Minibinder design against a Bacillota GTP pyrophosphokinase

This site on a Bacillota GTP pyrophosphokinase posed a problem of mixed chemistry. Aromatic and aliphatic side chains lay among acidic and basic ones, spread over helices and loops, so a binder had to cover nonpolar surface without stranding the polar groups beside it. All structures and binding effects described here came from computation, and none was measured.

Target sequence: MSEELLDLAIELAKKYHKDQFDKGGNPYINHPLAVMNRLDTAEEKIVGVLHDIIEDTELTFDDLREYGFSEKIIAGIDSVTRREGEERGAFIYRAKLNELGRTVKIADLKENRDLSRIPNPQEKDYQRAEKYEREIRILTEDTWIYSDDEWIEILEEK

Starting binder, a helical protein of 83 residues: MSEKKLIKKVIDIALAMIITYAIENDKDEEAKSIKKFIKEAVKNHDSAKDIAKYIIENEVFKKYSKGAKSVKEKLKELLKELE

Modelled complex:
């Protein structure tokens, strides 16, 4: 089941990103595949390879449901699909709340942070990488939320 | 939904404002210091409604909501549902 859905996800990504290119003129599909390859479980890999499919193609969440992807996977993809008018920090917070989304977004940011793939990086590239480092830190660190013990204390008399 | 669950929802939204500020201004430690005021808001108010009102209206939180319109709107929508 999950292996068949992963193969399908890879096929969909290759098909729908087929004519897309990054700023360097390389096939865009290389990015979703690189993100997928940083991930471990089939569900993580599916969300990773499809993480831009709603944003960058004509596919919809209903299309993905018709292909047989679970609501867990749909929610994961949704959590890393930026919404109109959403601030970057609000987007990072929303991804953090979904376990698949959080894991995939960290992998995506690590891939995008890698300046070694830019032949002549400019100041804006360094500034962007520094922002990605902050976002990875926030996604990773539990200190941005309350621990279970802290929640017990906070809600003690409610 | 239980009152505890509603309070957690209000607090999650408040944390989103703090995270937005931290990212946009590279001020993690300043942003984290505001967590104590969230705890005080919960301690001093009985309901999710009153906590949400306090967070919306209190001057301490206003600077953190400045760059987080979508998050602030979610809090206002939740407050409207709670009234």
């Amino acid at each position: 089941m999950s292996e068949e859905l992963l193969d399908l996800a890879i096929e969909l990504a290759k098909k729908y990103h087929k004519d897309q290119f990054d700023k360097g003129g390389n096939p865009y599909i290389n990015h979703p595949l690189a993100v997928m390859n940083r991930l471990d479980t089939a569900e993580e890999k599916i969300v990773g390879v499809l993480h831009d499919i709603i944003e960058d193609t004509e596919l919809t969440f209903d299309d993905l449901r018709e292909y047989g992807f679970s609501e867990k996977i749909i929610a994961g993809i949704d959590s890393v699909t930026r919404r109109e008018g959403e601030e970057r920090g609000a987007f990072i917070y929303r991804a953090k709340l979904n376990e698949l989304g959080r894991t995939v977004k960290i992998a995506d940011l690590k891939e995008n942070r890698d300046l070694s793939r830019i032949p002549n990086p400019q100041e804006k590239d360094y500034q962007r990488a520094e922002k990605y480092e902050r976002e990875i830190r926030i996604l990773t660190e539990d200190t941005w939320i309350y621990s279970d013990d802290e929640w017990i204390e906070i809600l003690e008399e409610k | 939904m239980s009152e505890k669950k509603l309070i957690k929802k209000v607090i999650d939204i408040a944390l989103a404002m703090i995270i937005t500020y931290a990212i946009e201004n590279d001020k993690d430690e300043e942003a984290k210091s505001i967590k104590k005021f969230i705890k005080e808001a919960v301690k001093n108010h009985d309901s999710a409604k009153d906590i949400a009102k306090y967070i919306i209206e209190n001057e301490v939180f206003k600077k953190y909501s400045k760059g987080a319109k979508s998050v602030k709107e979610k809090l206002k929508e939740l407050l409207k549902e709670l009234e």

A script chose replacements in the binder. Each variant was built on the reference, meaning the best design up to that point, and was compared with it.

Variant 1. T20A/K69Q changed a helix 1 threonine that lay against target E87 and G89 and hydrogen-bonded to the A90 backbone, and a helix 5 lysine with a backbone hydrogen bond to E87. Predicted binding was essentially unchanged, and the starting design remained the reference. A20 only grazed target G89 and Q69 had no lasting contact, while binder I19 reached target I92. The lost bonds were apparently dispensable in this setting, or their loss was offset.

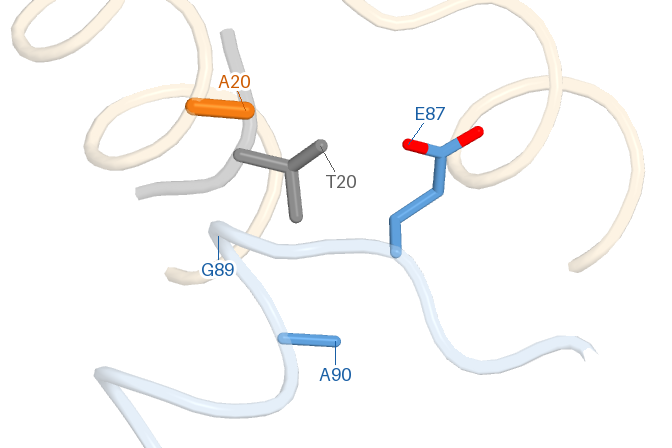
T20A near target E87, G89 and A90, with the old side chain in gray, the new one in orange and target residues in blue. In every panel, a dashed line is a polar contact in that particular model; a bond that most other predictions lack is treated as absent in the text.

Variant 2. In D12F/G67K, the helix 1 aspartate had made a backbone hydrogen bond with target Y93, and the helix 4 glycine had brushed target E87. The pair was predicted to destabilize the complex severely and was dropped. No reliable binding geometry emerged, so new contacts could not be read. Either enlarged side chain may have crowded the interface or the binder's own fold.

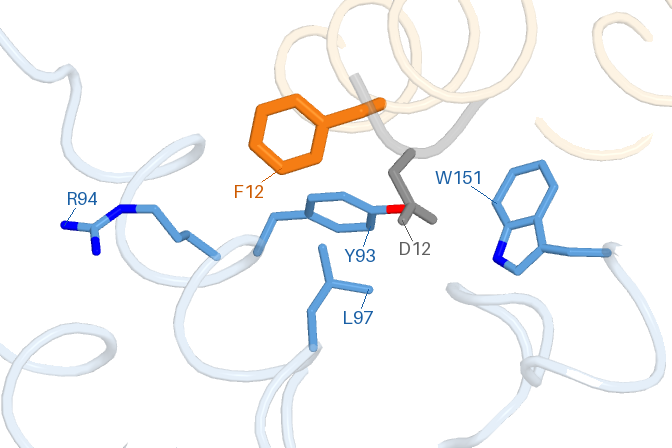
D12F with target Y93, R94, L97 and W151.

Variant 3. K8A/S70P replaced a helix 1 lysine resting on target W151 and a helix 5 serine hydrogen-bonded to target E87 through both backbone and side chain. Predicted binding was much weaker, and the binder could not be placed with confidence. Alanine lacks the long chain that covered the indole, while proline has no backbone NH and can distort a helix. Either could have been responsible.

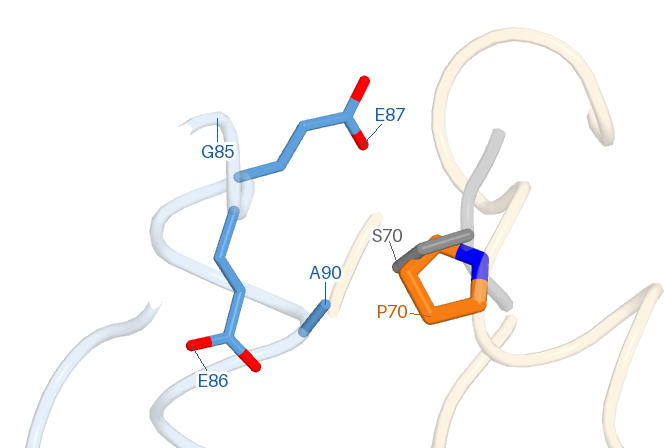
S70P with target G85, E86, E87 and A90.

Variant 4. K8L/K32L exchanged two lysines for leucine. K8 had contacted target W151, and K32, in helix 2, had lain against target W144 and formed a salt bridge with E141. The change was computed to be highly unfavorable, leaving the binder's placement uncertain. Lysine can rest its methylenes on a ring while its charge reaches solvent or an acid, a double role that leucine presumably could not fill at one or both positions.

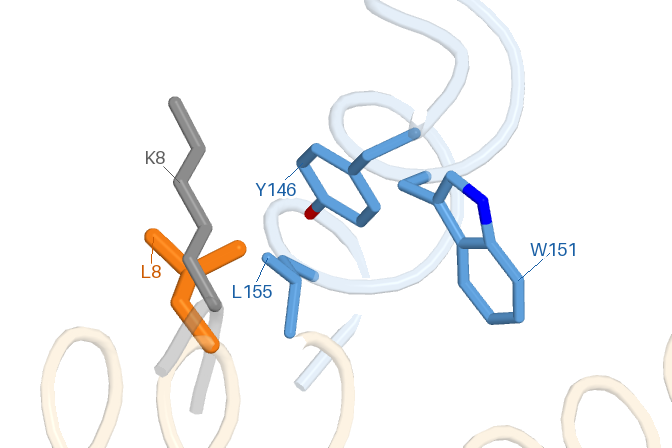
K8L with target Y146, W151 and L155.

Variant 5. I23V/K35I altered a helix 1 isoleucine that touched target I92, E135 and I138, with a backbone bond to R134. It also removed a helix 2 lysine that lay against target Y146 and hydrogen-bonded along the T143–Y146 loop. The modelled interface deteriorated sharply. V23 kept the R134 bond and touched K131 and E135, but lost I92 and I138. I35 merely skimmed the loop, and binder K4, I7 and K8 lost contacts too. Reduced nonpolar coverage and the missing amine probably both mattered.

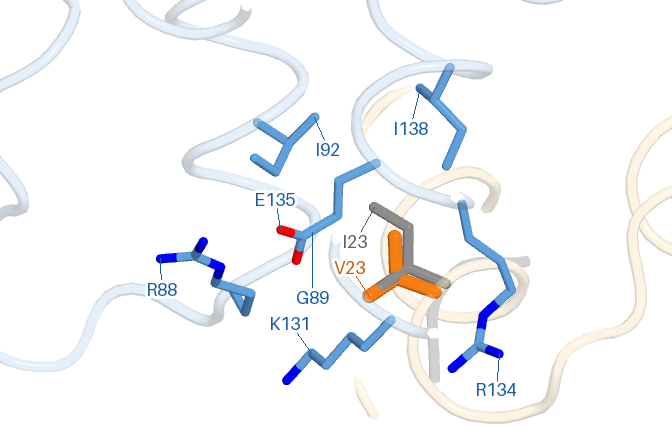
I23V with target I92, K131, R134, E135 and I138.

Variant 6. L15M/V42A replaced a helix 1 leucine beside target Y146 and a helix 2 valine that contacted target I154 and made a backbone hydrogen bond to K158. Predicted binding was stronger, and this variant became the reference. M15 touched both Y93 and Y146 of the target. A42 kept the K158 bond but gave up I154, which binder I11 now reached. Flexible methionine plausibly spanned the tyrosines better, though the smaller alanine may also have let the helices settle.

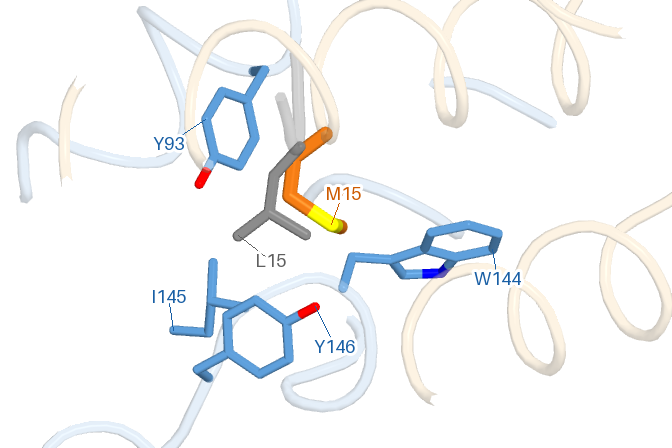
L15M with target Y93, W144, I145 and Y146.

Variant 7. T20R/I23Y changed two helix 1 residues. T20 had hydrogen-bonded to the target G89 backbone, and I23 had nestled among target I92, K131, E135 and I138, with a backbone bond to R134. The result was computed to be strongly unfavorable, and no dependable model of the complex was obtained. Two larger side chains a turn apart may have exceeded the available room.

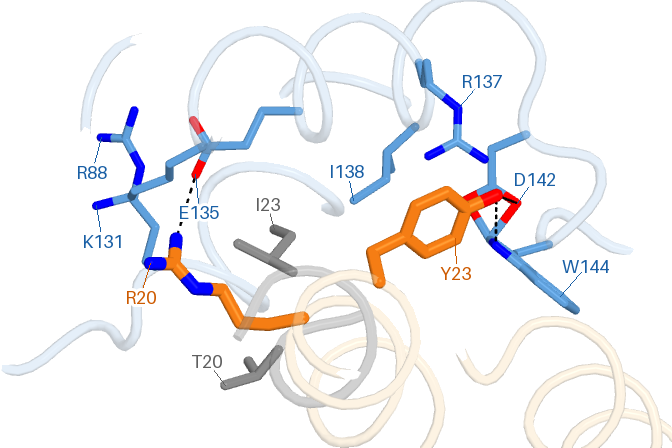
T20R/I23Y with target R88, K131, E135, R137, I138 and W144.

Variant 8. I38V/A42Q involved two helix 2 residues, the first in light contact with target Y146 and the second bonded through its backbone to target K158. Predicted binding became far weaker. V38 still grazed Y146, whereas Q42 lay against I154 and lost the K158 bond. Binder I11 lost target I154, K4 lost K158 and K35 lost I145. Glutamine may have wedged this end apart, although the shorter valine could have contributed.

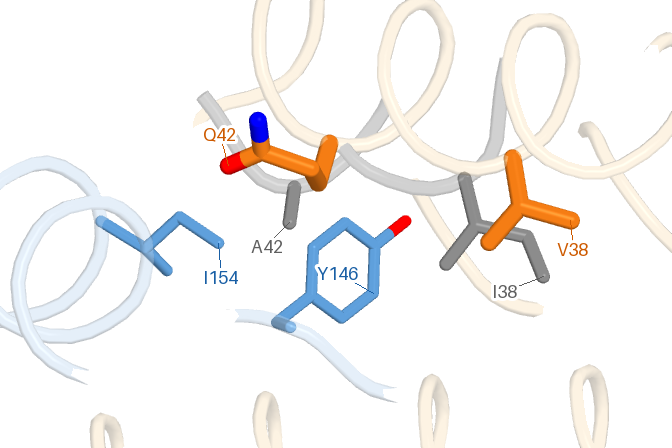
I38V/A42Q with target Y146 and I154.

Variant 9. D12N/K69P replaced the aspartate, which now both touched and hydrogen-bonded to target Y93, and the lysine with a backbone bond to target E87. The modelled interface improved, and both replacements were carried forward. N12 kept the same Y93 contacts, while P69 only brushed E87. Binder K8 additionally reached target L155, and K32 hydrogen-bonded to T143. A neutral amide may be cheaper to bury than a carboxylate, and proline may have steadied the start of helix 5, but neither was tested alone.

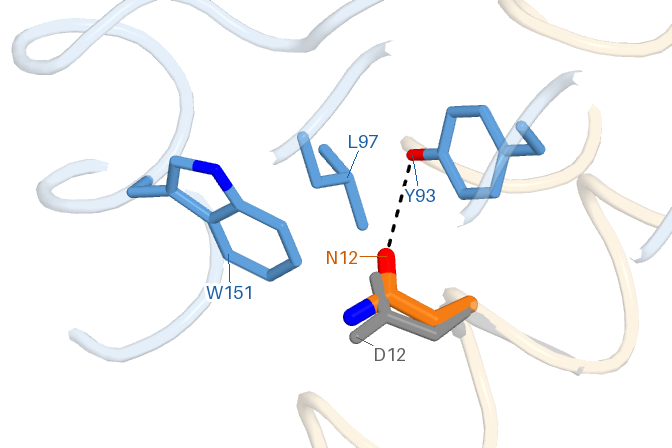
D12N with target Y93, L97 and W151.

Variant 10. T20A/F37I changed the threonine, by then only loosely touching target E87, G89 and A90, and a helix 2 phenylalanine with no persistent target contact. The pair was predicted to destabilize the complex. A20 grazed G89, I37 stayed clear of the target, and binder K32 lost its bond to target T143. These small contact changes explained little. Since T20A had been tolerated in variant 1, altered packing within the binder was one possibility.

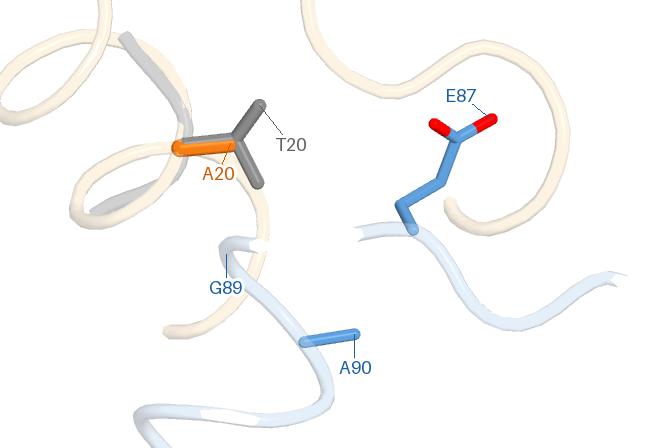
T20A with target E87, G89 and A90.

Variant 11. I19F/T20A combined the same threonine replacement with a change to its helix 1 neighbor, which had contacted target G89, Y93, I138 and W144. The modelled interface deteriorated markedly. F19 retained Y93, I138 and W144 and added K96, while A20 took over the contact with G89. Binder I23 lost target K131, and K32 lost its T143 bond. The helix may have shifted, but the contacts did not explain so large an effect or single out either replacement.

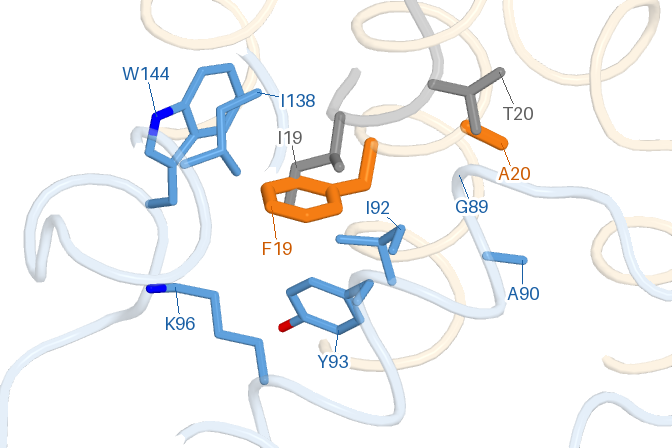
I19F/T20A with target G89, A90, Y93, K96, I138 and W144.

Variant 12. N12V/K35N removed the asparagine bonded to target Y93 and the lysine that ran along the target T143–Y146 loop, hydrogen-bonding to its backbone and pairing with E150. Predicted binding was very much weaker. V12 made only glancing contact with Y93 and L97. N35 still bonded to Y146 but lost the rest of the loop and the salt bridge. Valine's side chain cannot hydrogen-bond, and asparagine, like isoleucine earlier, probably lacked the reach and charge needed at 35.

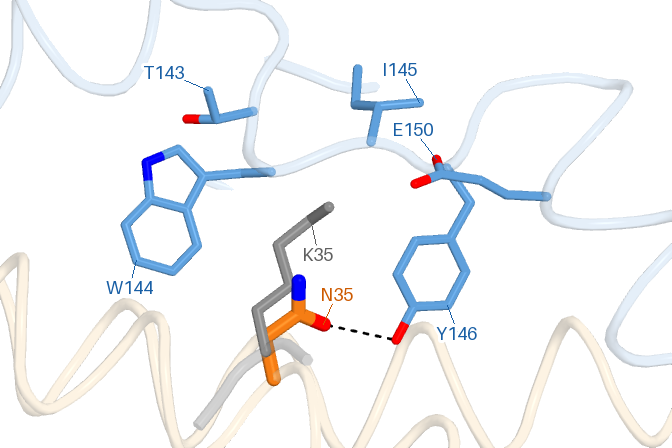
K35N with target T143, W144, I145, Y146 and E150.

Variant 13. P69K/S70G restored lysine in place of the proline grazing target E87, and removed the serine that hydrogen-bonded to E87 and the G85 backbone. The modelled interface was about as good as before, so the reference stood. K69 and G70 each made a backbone hydrogen bond to E87. Main-chain bonding apparently sufficed here, which also hinted that D12N had mattered more than K69P in variant 9.

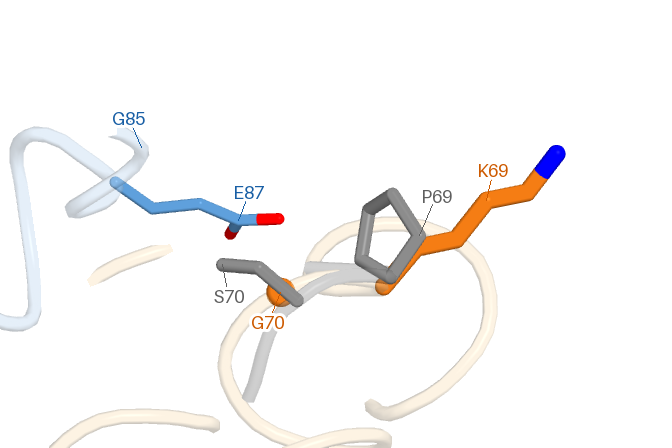
P69K/S70G with target G85 and E87.

Variant 14. E24F/K43Y put aromatic rings in place of a loop glutamate paired with target K131 and a helix 2 lysine that lay against target I154 and formed a salt bridge with E153. This was predicted to destabilize the complex greatly. F24 just reached R134 and Y43 just reached K158, and both salt bridges disappeared. Neither ring found much to cover, so charged contacts seem to have been surrendered for little return.

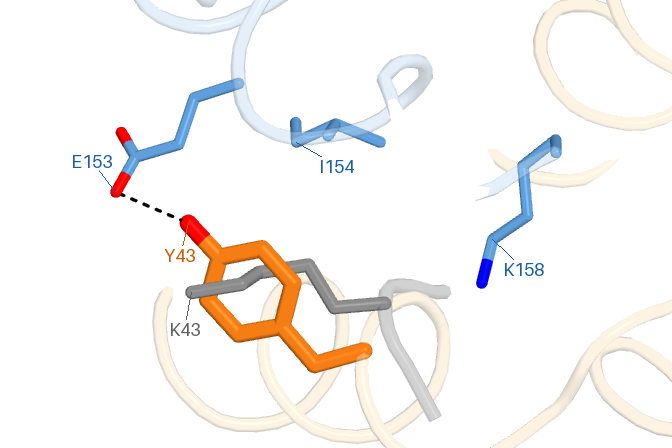
K43Y with target E153, I154 and K158.

Variant 15. I19F/E24D changed the isoleucine touching target G89, Y93, I138 and W144 and shortened the glutamate paired with target K131. The combination was computed to be favorable and became the reference. F19 kept those neighbors and added K96 and I145, and binder M15 also reached I145. D24 lost the salt bridge and only skimmed R134, suggesting that the K131 pairing was expendable. The ring probably filled its hollow more fully, but given variant 11, any benefit depended on having T20, D24 or both alongside it.

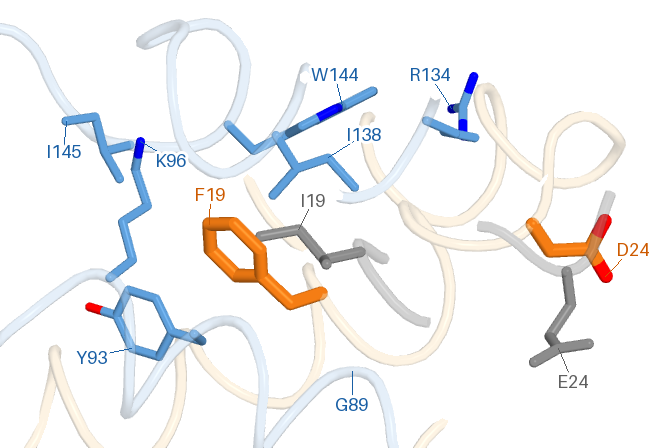
I19F/E24D with target G89, Y93, K96, R134, I138, W144 and I145.

Variant 16. T20A/V71I replaced the threonine lightly touching target E87, G89 and A90 and a helix 5 valine lightly touching E87 and A90. Predicted binding was weaker, and neither replacement was kept. A20 settled against E87 and I71 against A90, but binder M15 and F19 both lost target I145, and K4 lost L155. Closer contact at this edge may have tilted helix 1 away from the nonpolar center.

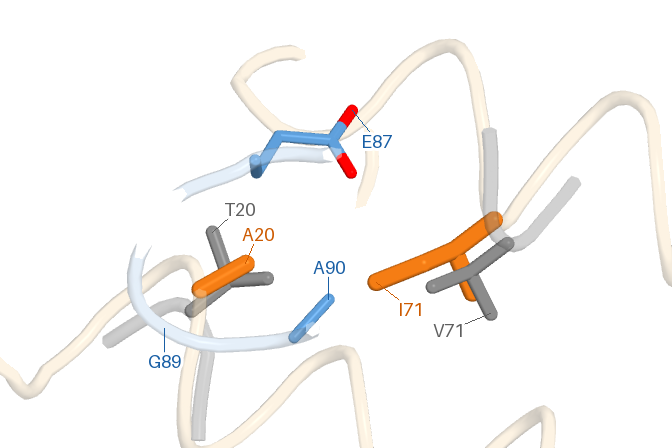
T20A/V71I with target E87, G89 and A90.

The best design overall was variant 15, which differed from the start by D12N/L15M/I19F/E24D/V42A/K69P. Its predicted binding was far stronger than that of the starting design, and its interface was modelled with confidence.

Final binder sequence: MSEKKLIKKVINIAMAMIFTYAIDNDKDEEAKSIKKFIKEAAKNHDSAKDIAKYIIENEVFKKYSKGAPSVKEKLKELLKELE

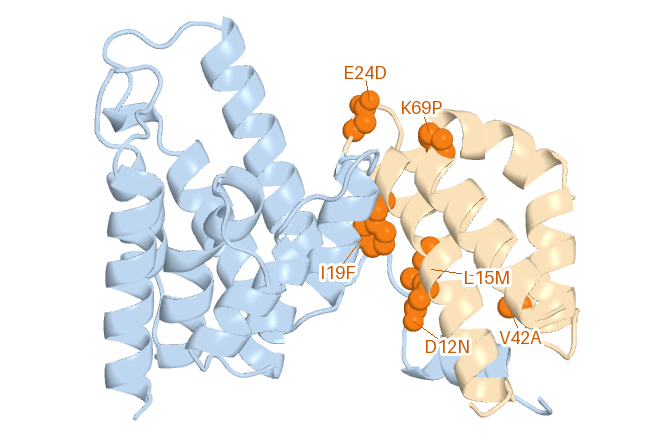
The whole final complex, with the target in pale blue, the binder in pale orange and side chains differing from the start as orange spheres.

The predictions favored a nonpolar face on binder helix 1, with I11, M15, F19 and I23 covering the target surface formed by Y93, I138, W144, I145, Y146 and W151. Position 15 suited a flexible chain, 19 an aromatic ring when accompanied by T20 and D24, and 23 an isoleucine. Around this center they favored a small neutral hydrogen-bonding residue at binder position 12, facing target Y93, and a small side chain at 42. Lysines were preferred at 8 against target W151, at 32 against W144, at 35 along the T143–Y146 backbone and at 43 beside E153. Binder positions 69 and 70 were more forgiving, provided that backbone bonding to target E87 survived.

The modelled results argued against replacing those lysines with nonpolar or shorter residues, against nonpolar residues at 12, proline at 70 and aromatics at 24, and against added bulk at 20, 23 or 42. T20A never appeared in an improved design. Because replacements always came in pairs, each single-position preference remained an inference.